Q: What is the target?

A: A DUF5679 domain-containing protein from the unclassified Parcubacteria group.

Q: The target's sequence is: MPEIEALCMTCKHDDEAQGKKNMTNVRIEESDGRYSARGDCPDCGSNMFKFMSEGDAKEFAEEAEIEIESGDDE

The starting binder is this nanobody: QVQLQESGGGLVQAGGSLRVSCAASGRSVSRLHMAWFRQAPGKEREFLAAMLRGFGPLYGDSVRGRFTISRDYAKNSVDLQLDGLRPEDTAVYYCAATVDDPDSLGDEEFDYWGQGTQVTVSS

Modelled complex:
Amino acid sequence: MPEIEALCMTCKHDDEAQGKKNMTNVRIEESDGRYSARGDCPDCGSNMFKFMSEGDAKEFAEEAEIEIESGDDE
Amino acid sequence: QVQLQESGGGLVQAGGSLRVSCAASGRSVSRLHMAWFRQAPGKEREFLAAMLRGFGPLYGDSVRGRFTISRDYAKNSVDLQLDGLRPEDTAVYYCAATVDDPDSLGDEEFDYWGQGTQVTVSS
Repeated sequence: MPEIEALCMTCKHDDEAQGKKNMTNVRIEESDGRYSARGDCPDCGSNMFKFMSEGDAKEFAEEAEIEIESGDDE
Repeated sequence: QVQLQESGGGLVQAGGSLRVSCAASGRSVSRLHMAWFRQAPGKEREFLAAMLRGFGPLYGDSVRGRFTISRDYAKNSVDLQLDGLRPEDTAVYYCAATVDDPDSLGDEEFDYWGQGTQVTVSS
């Protein structure tokens, strides 16, 4: 199972993890050649976000068997 | 070079609604990463919501489902609709922006800040 670690702004006071959590419900998005992951904090449910390289985004999407979506949904 | 002006704060009864607005000058909101934070006395500044350039909205859990962030290109603003307000939502609400892609949603990633608008929710 591929994982993406990012900072949860709600949980950042967690001394052991300092707010770094592996996202749940991950979606990979692209806008203007820029790639990102978005998801939810497993502990509190706040949205999480991380910019990614194209290579990392495509590798994650392939391993997770998900589509890369457009970032500019209306 | 970018200036931010918040408006729309005020006093409201619990269960009520307010809309706070952050007008940007010096740069189009389409070319900015923008976020809303709040700070109550004696507390750490709390992330509420963001619209990062090219991507849709992000929310903190405490406000997810109650607050809605949106861009208004005609006004060159990022607005936050505050619904279902509770006394614990009482705080100064701050708008923040940055140009370069941030590494996180931390307040230190944002270069430009408004002066804040007070929201007070009475019980």

Where does it sit?

A: Across target strands bearing Phe49 and Phe51, with Arg34 and Arg38 nearby. All structures and binding effects here are computed, not measured. Numbering is sequential along each chain.

Q: Binder Leu58 in CDR2 touches target Asn47 and Phe49, and Ser104 in CDR3 touches target Leu7. How do L58N and S104W affect the favourability of binding?

A: It is predicted to rise, making this the running best. Asn58 keeps both partners, while Trp104 adds target Glu5, Ala6 and Lys20. The broad ring may bury more surface, though this step isolates neither mutation.

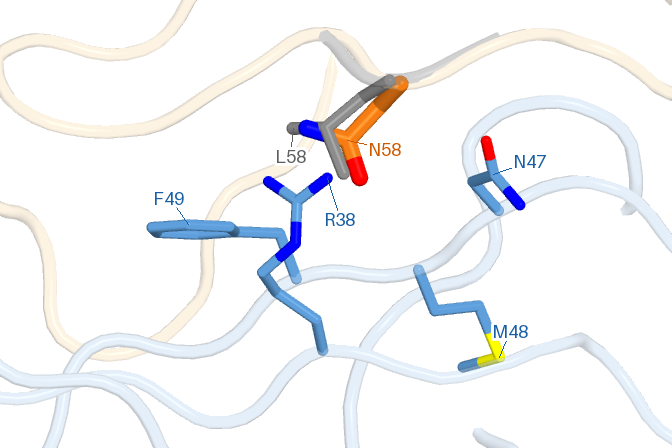
L58N, old side chain gray and new orange, with target Arg38, Asn47, Met48 and Phe49 in blue. Each close-up shows one of several predicted models, with close polar atoms joined by dashes; the text counts only contacts that most of the models share.

Q: Binder Leu52 in CDR2 rests on target Phe49. How does L52V, with the reversal W104S, alter recognition?

A: Predicted recognition worsens greatly. Val52 touches target Phe49 and Phe51, but Ser104 reaches only Leu7, and binder His33 and Pro102 leave Phe51. Either mutation could be responsible.

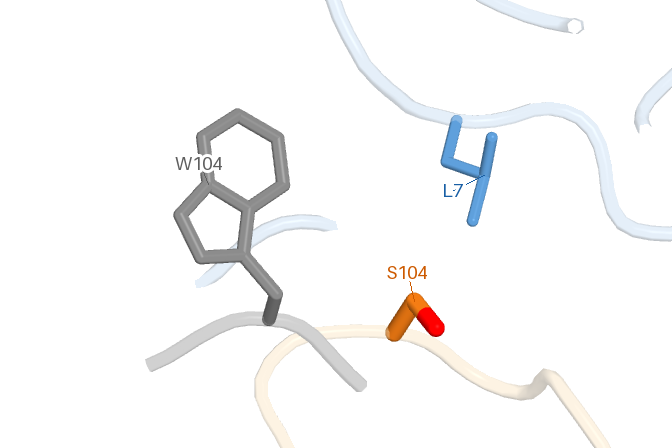
W104S beside target Leu7, with the old binder laid onto the new pose.

Q: Binder Phe55 in CDR2 nestles among target residues including Glu29, Arg34, Phe49 and Phe51. Does F55N raise or reduce affinity?

A: It sharply reduces predicted affinity, leaving no reliable pose. A small polar amide probably cannot fill the ring's place.

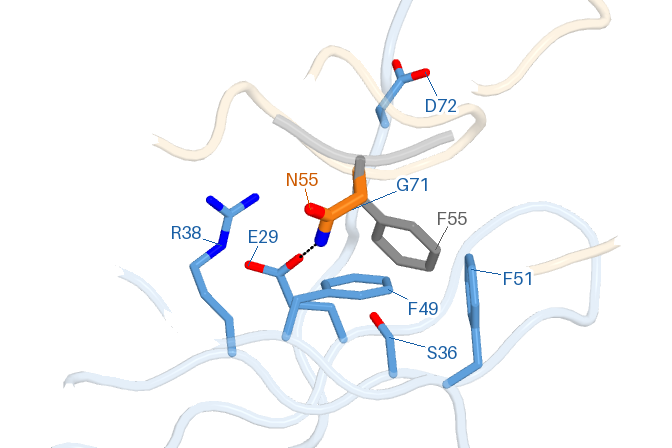
F55N among target Glu29, Ser36, Phe49 and Phe51.

Q: Binder Gly56 hydrogen-bonds through its backbone to target Arg38, and Gly106 grazes target Leu7 and Met9. Briefly, how do G56A and G106I change binding?

A: They erode modelled binding. Ala56 keeps the bond and leans on Arg38, and Ile106 meets Leu7, but binder Phe55 loses target Gly71. These contacts don't clearly explain the decline.

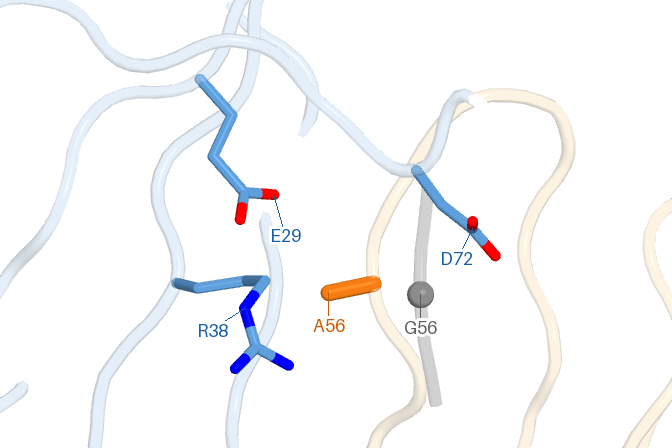
G56A near target Glu29, Arg38 and Asp72.

Q: At that same glycine by target Arg38, how does G56H affect favourability?

A: It goes up in the prediction, and His56 joins the running best. It hydrogen-bonds to target Glu29 and contacts Arg38, Gly71 and Asp72, while binder Gly54 gains a backbone bond with Asp72. A polar ring seems to suit this charged patch.

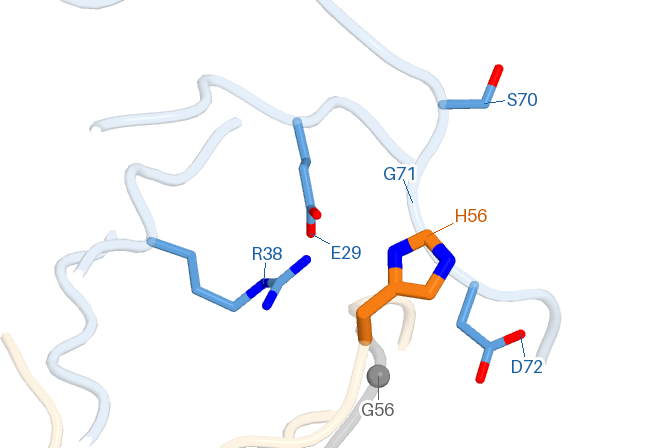
G56H with target Glu29, Arg38, Gly71 and Asp72.

Q: Binder His33 in CDR1 touches target Phe51, and Trp104 now covers target Ala6, Leu7, Lys20 and Lys50. What do H33K and W104Y do to recognition?

A: It is predicted to become much worse. Lys33 meets target Phe49, Tyr104 finds no steady partner, and binder Asp101 loses its salt bridge to target Arg34. The added charge, the smaller ring or both may be at fault.

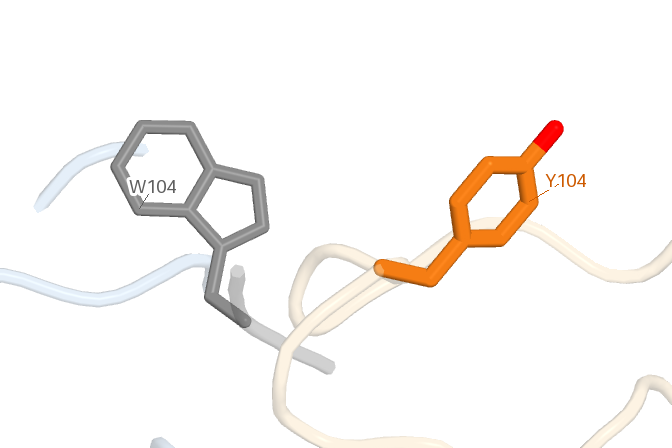
W104Y, with the old binder overlaid on the new pose and no target residue close enough to draw.

Q: Binder Phe55 still lies against target Phe49 and Phe51. Which way does F55R move affinity?

A: Expected affinity falls steeply, and the binder cannot be placed confidently. Arginine has bulk, but its charge probably fits poorly against those rings.

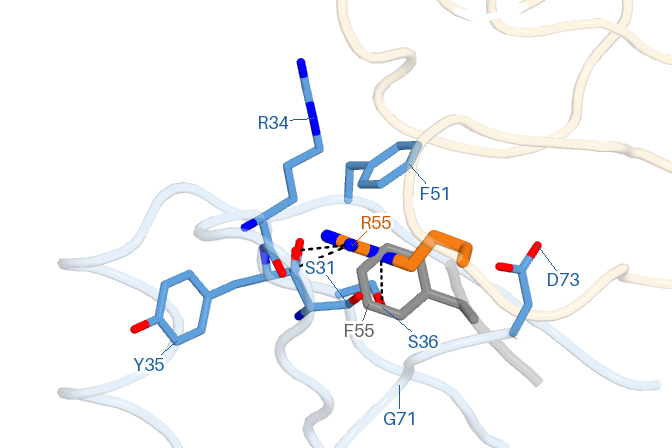
F55R among target Arg34, Tyr35, Ser36 and Phe51.

Q: Binder Pro102 in CDR3 sits on target Phe51. How does P102D change binding?

A: It badly erodes predicted binding, with no dependable pose. Burying a carboxylate against an aromatic face is likely costly.

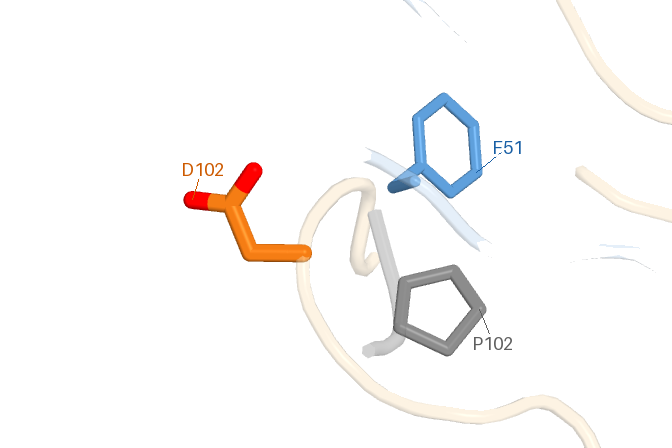
P102D beside target Phe51, with the variant laid onto the earlier pose.

Q: And how does P102I, at that same contact, affect favourability?

A: Computed favourability goes down, though less severely. Ile102 still touches target Phe51, so proline's rigid shape may matter as well as its nonpolar surface.

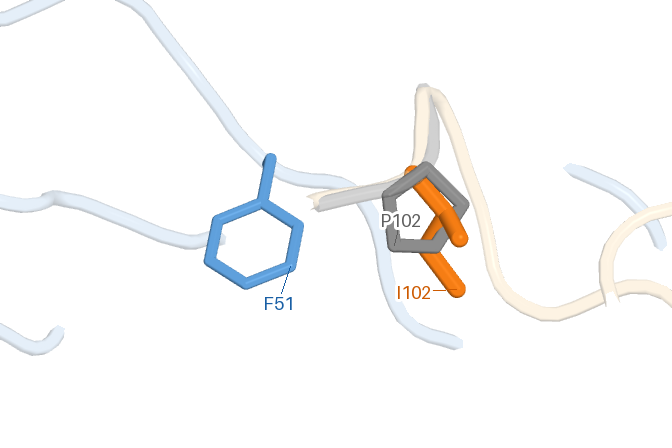
P102I beside target Phe51.

Q: Binder Leu105 touches target Met9 and Phe49, bonding backbone to backbone with the latter. How does L105I, with P102W at the Phe51 contact, alter recognition?

A: Modelled recognition worsens. Trp102 only brushes target Phe51, Ile105 only skims Leu7, and binder Asp103 loses its backbone bond with Phe51. Either new shape might unseat CDR3.

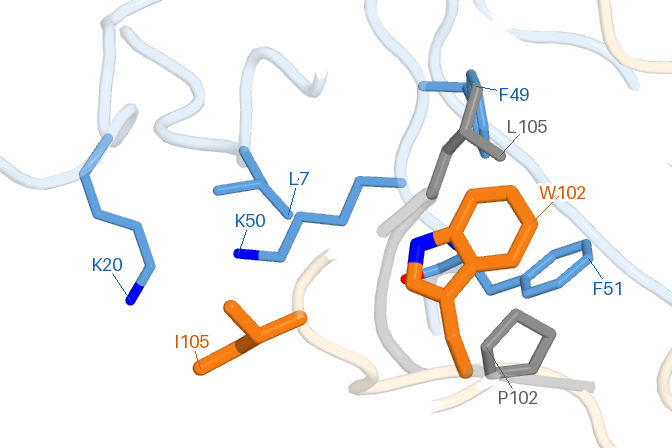
L105I and P102W near target Leu7, Phe49 and Phe51, with the old binder overlaid on the new pose.

Q: Binder Trp104 spans target Ala6, Leu7, Lys20 and Lys50. Does W104S alone raise or reduce affinity?

A: It greatly reduces predicted affinity. Ser104 retains only Leu7, and binder Phe37 and Leu105 lose target Met9. This isolates the tryptophan's value and suggests that it also steadies nearby contacts.

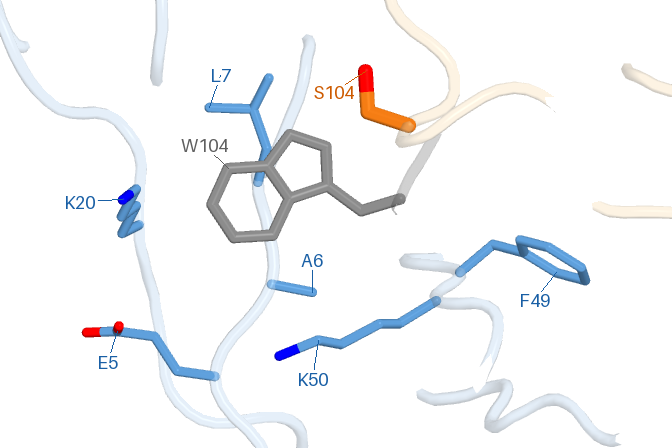
W104S with target Ala6, Leu7, Lys20 and Lys50.

Q: Returning to binder Leu105, on target Met9 and Phe49, what does L105M do to binding?

A: It is expected to weaken binding markedly. Met105 still touches Phe49 but loses the backbone bond and Met9. Leucine's particular branching may hold the loop in a way flexible methionine cannot.

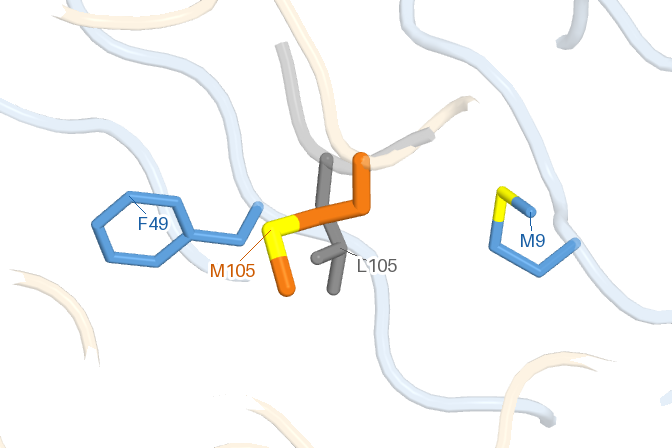
L105M beside target Met9 and Phe49.

Q: Binder Asn58 touches target Arg38, Asn47 and Phe49, and binder Tyr59 bonds to Asn47 through its backbone. How do N58L and Y59N affect favourability?

A: It is predicted to be about the same, so the running best stays. Both new residues keep those contacts, and backbone bonds plausibly depend little on the side chain.

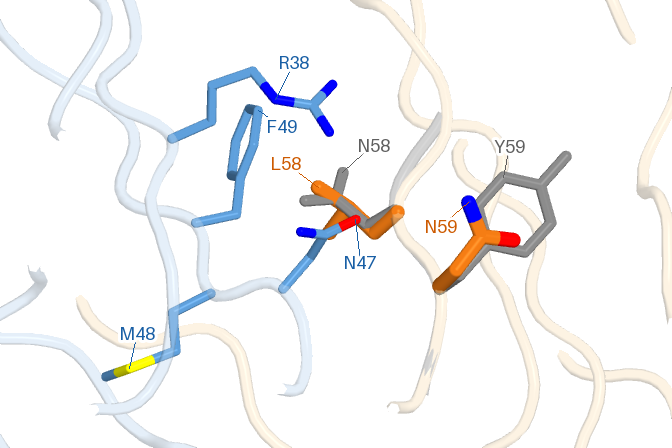
N58L and Y59N with target Arg38, Asn47, Met48 and Phe49.

Q: How does L105E, replacing the leucine on target Met9 and Phe49, alter recognition?

A: Predicted recognition deteriorates sharply, and no trustworthy pose emerges. That greasy patch probably cannot compensate for stripping water from a charge.

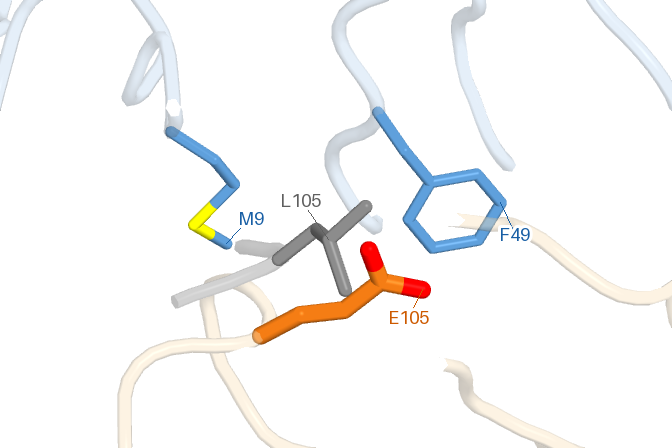
L105E beside target Met9 and Phe49.

Q: In CDR3, Asp101 forms a salt bridge with target Arg34 and touches Phe51, while binder Asp107 pairs with target Lys12. Which way do D101V and D107E move affinity?

A: Far down in the model, with the pose uncertain. Valine removes a charge and glutamate lengthens one's reach, so either bridge may suffer.

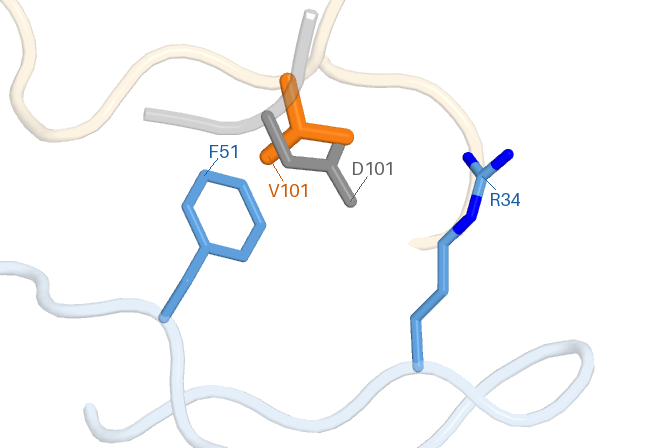
D101V beside target Arg34 and Phe51.

Q: How does D101Y alone, at that contact with target Arg34 and Phe51, change binding?

A: It severely erodes computed binding, again without a reliable pose. An aromatic ring apparently cannot stand in for the small, charged aspartate.

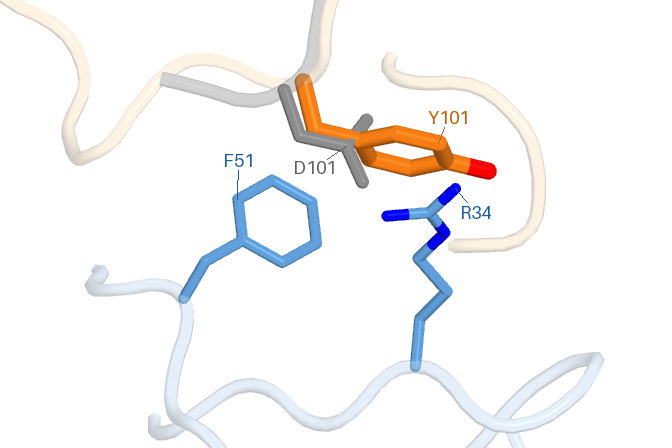
D101Y beside target Arg34 and Phe51.

Q: How does D107H, at the bridge to target Lys12, affect favourability?

A: The prediction shows a large drop. His107 loses the bridge and merely grazes target Met9, and CDR3's backbone bonds to target Phe49 and Phe51 disappear. The bridge may anchor the loop.

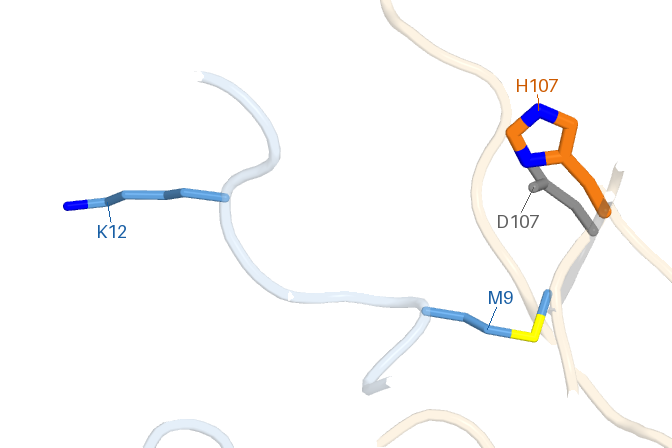
D107H near target Met9 and Lys12.

Q: Binder Leu52 still rests on target Phe49. How does L52F alter recognition?

A: Predicted recognition improves, and the mutation is kept. Phe52 reaches both target Phe49 and Phe51, probably filling out the aromatic cluster. Binder Asp103 trades its backbone bond with target Phe51 for one with Lys50.

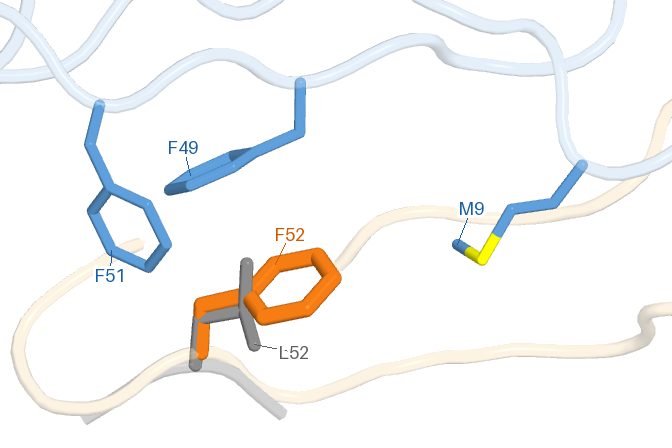
L52F with target Met9, Phe49 and Phe51.

Q: Which design is best overall?

A: The one carrying L52F, G56H, L58N and S104W. It is predicted to bind far better than the start, with a confidently modelled interface.

Its sequence is: QVQLQESGGGLVQAGGSLRVSCAASGRSVSRLHMAWFRQAPGKEREFLAAMFRGFHPNYGDSVRGRFTISRDYAKNSVDLQLDGLRPEDTAVYYCAATVDDPDWLGDEEFDYWGQGTQVTVSS

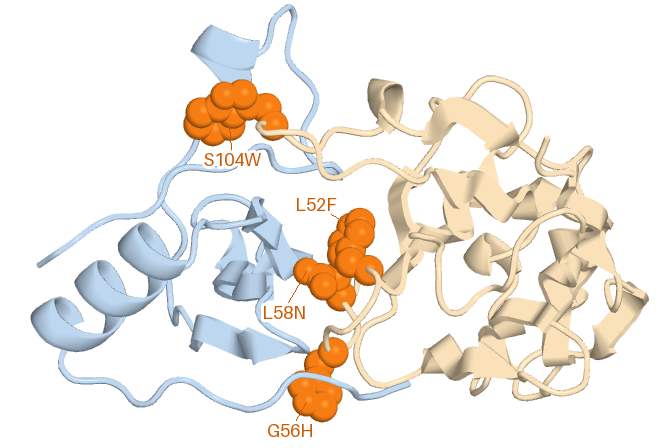
The final complex, target pale blue and binder pale orange, with side chains that differ from the start as orange spheres.

Q: What does this target want from a binder?

A: The predictions favour nonpolar cover for target Phe49 and Phe51, supplied by binder Phe52, Phe55, Pro102 and Leu105. Around that core, they favour a polar ring at binder position 56, a broad tryptophan at 104, and aspartates at 101 and 107. Those aspartates form salt bridges to target Arg34 and Lys12 respectively, though only the first appears in the final model. Binder positions 58 and 59 look more tolerant, judging from one paired change.

The predictions argue against charge at binder positions 55, 102 and 105, against shrinking Phe55 or Trp104, and against replacing either aspartate. Even nonpolar substitutes fare worse at 102 and 105, so shape appears to matter alongside hydrophobicity.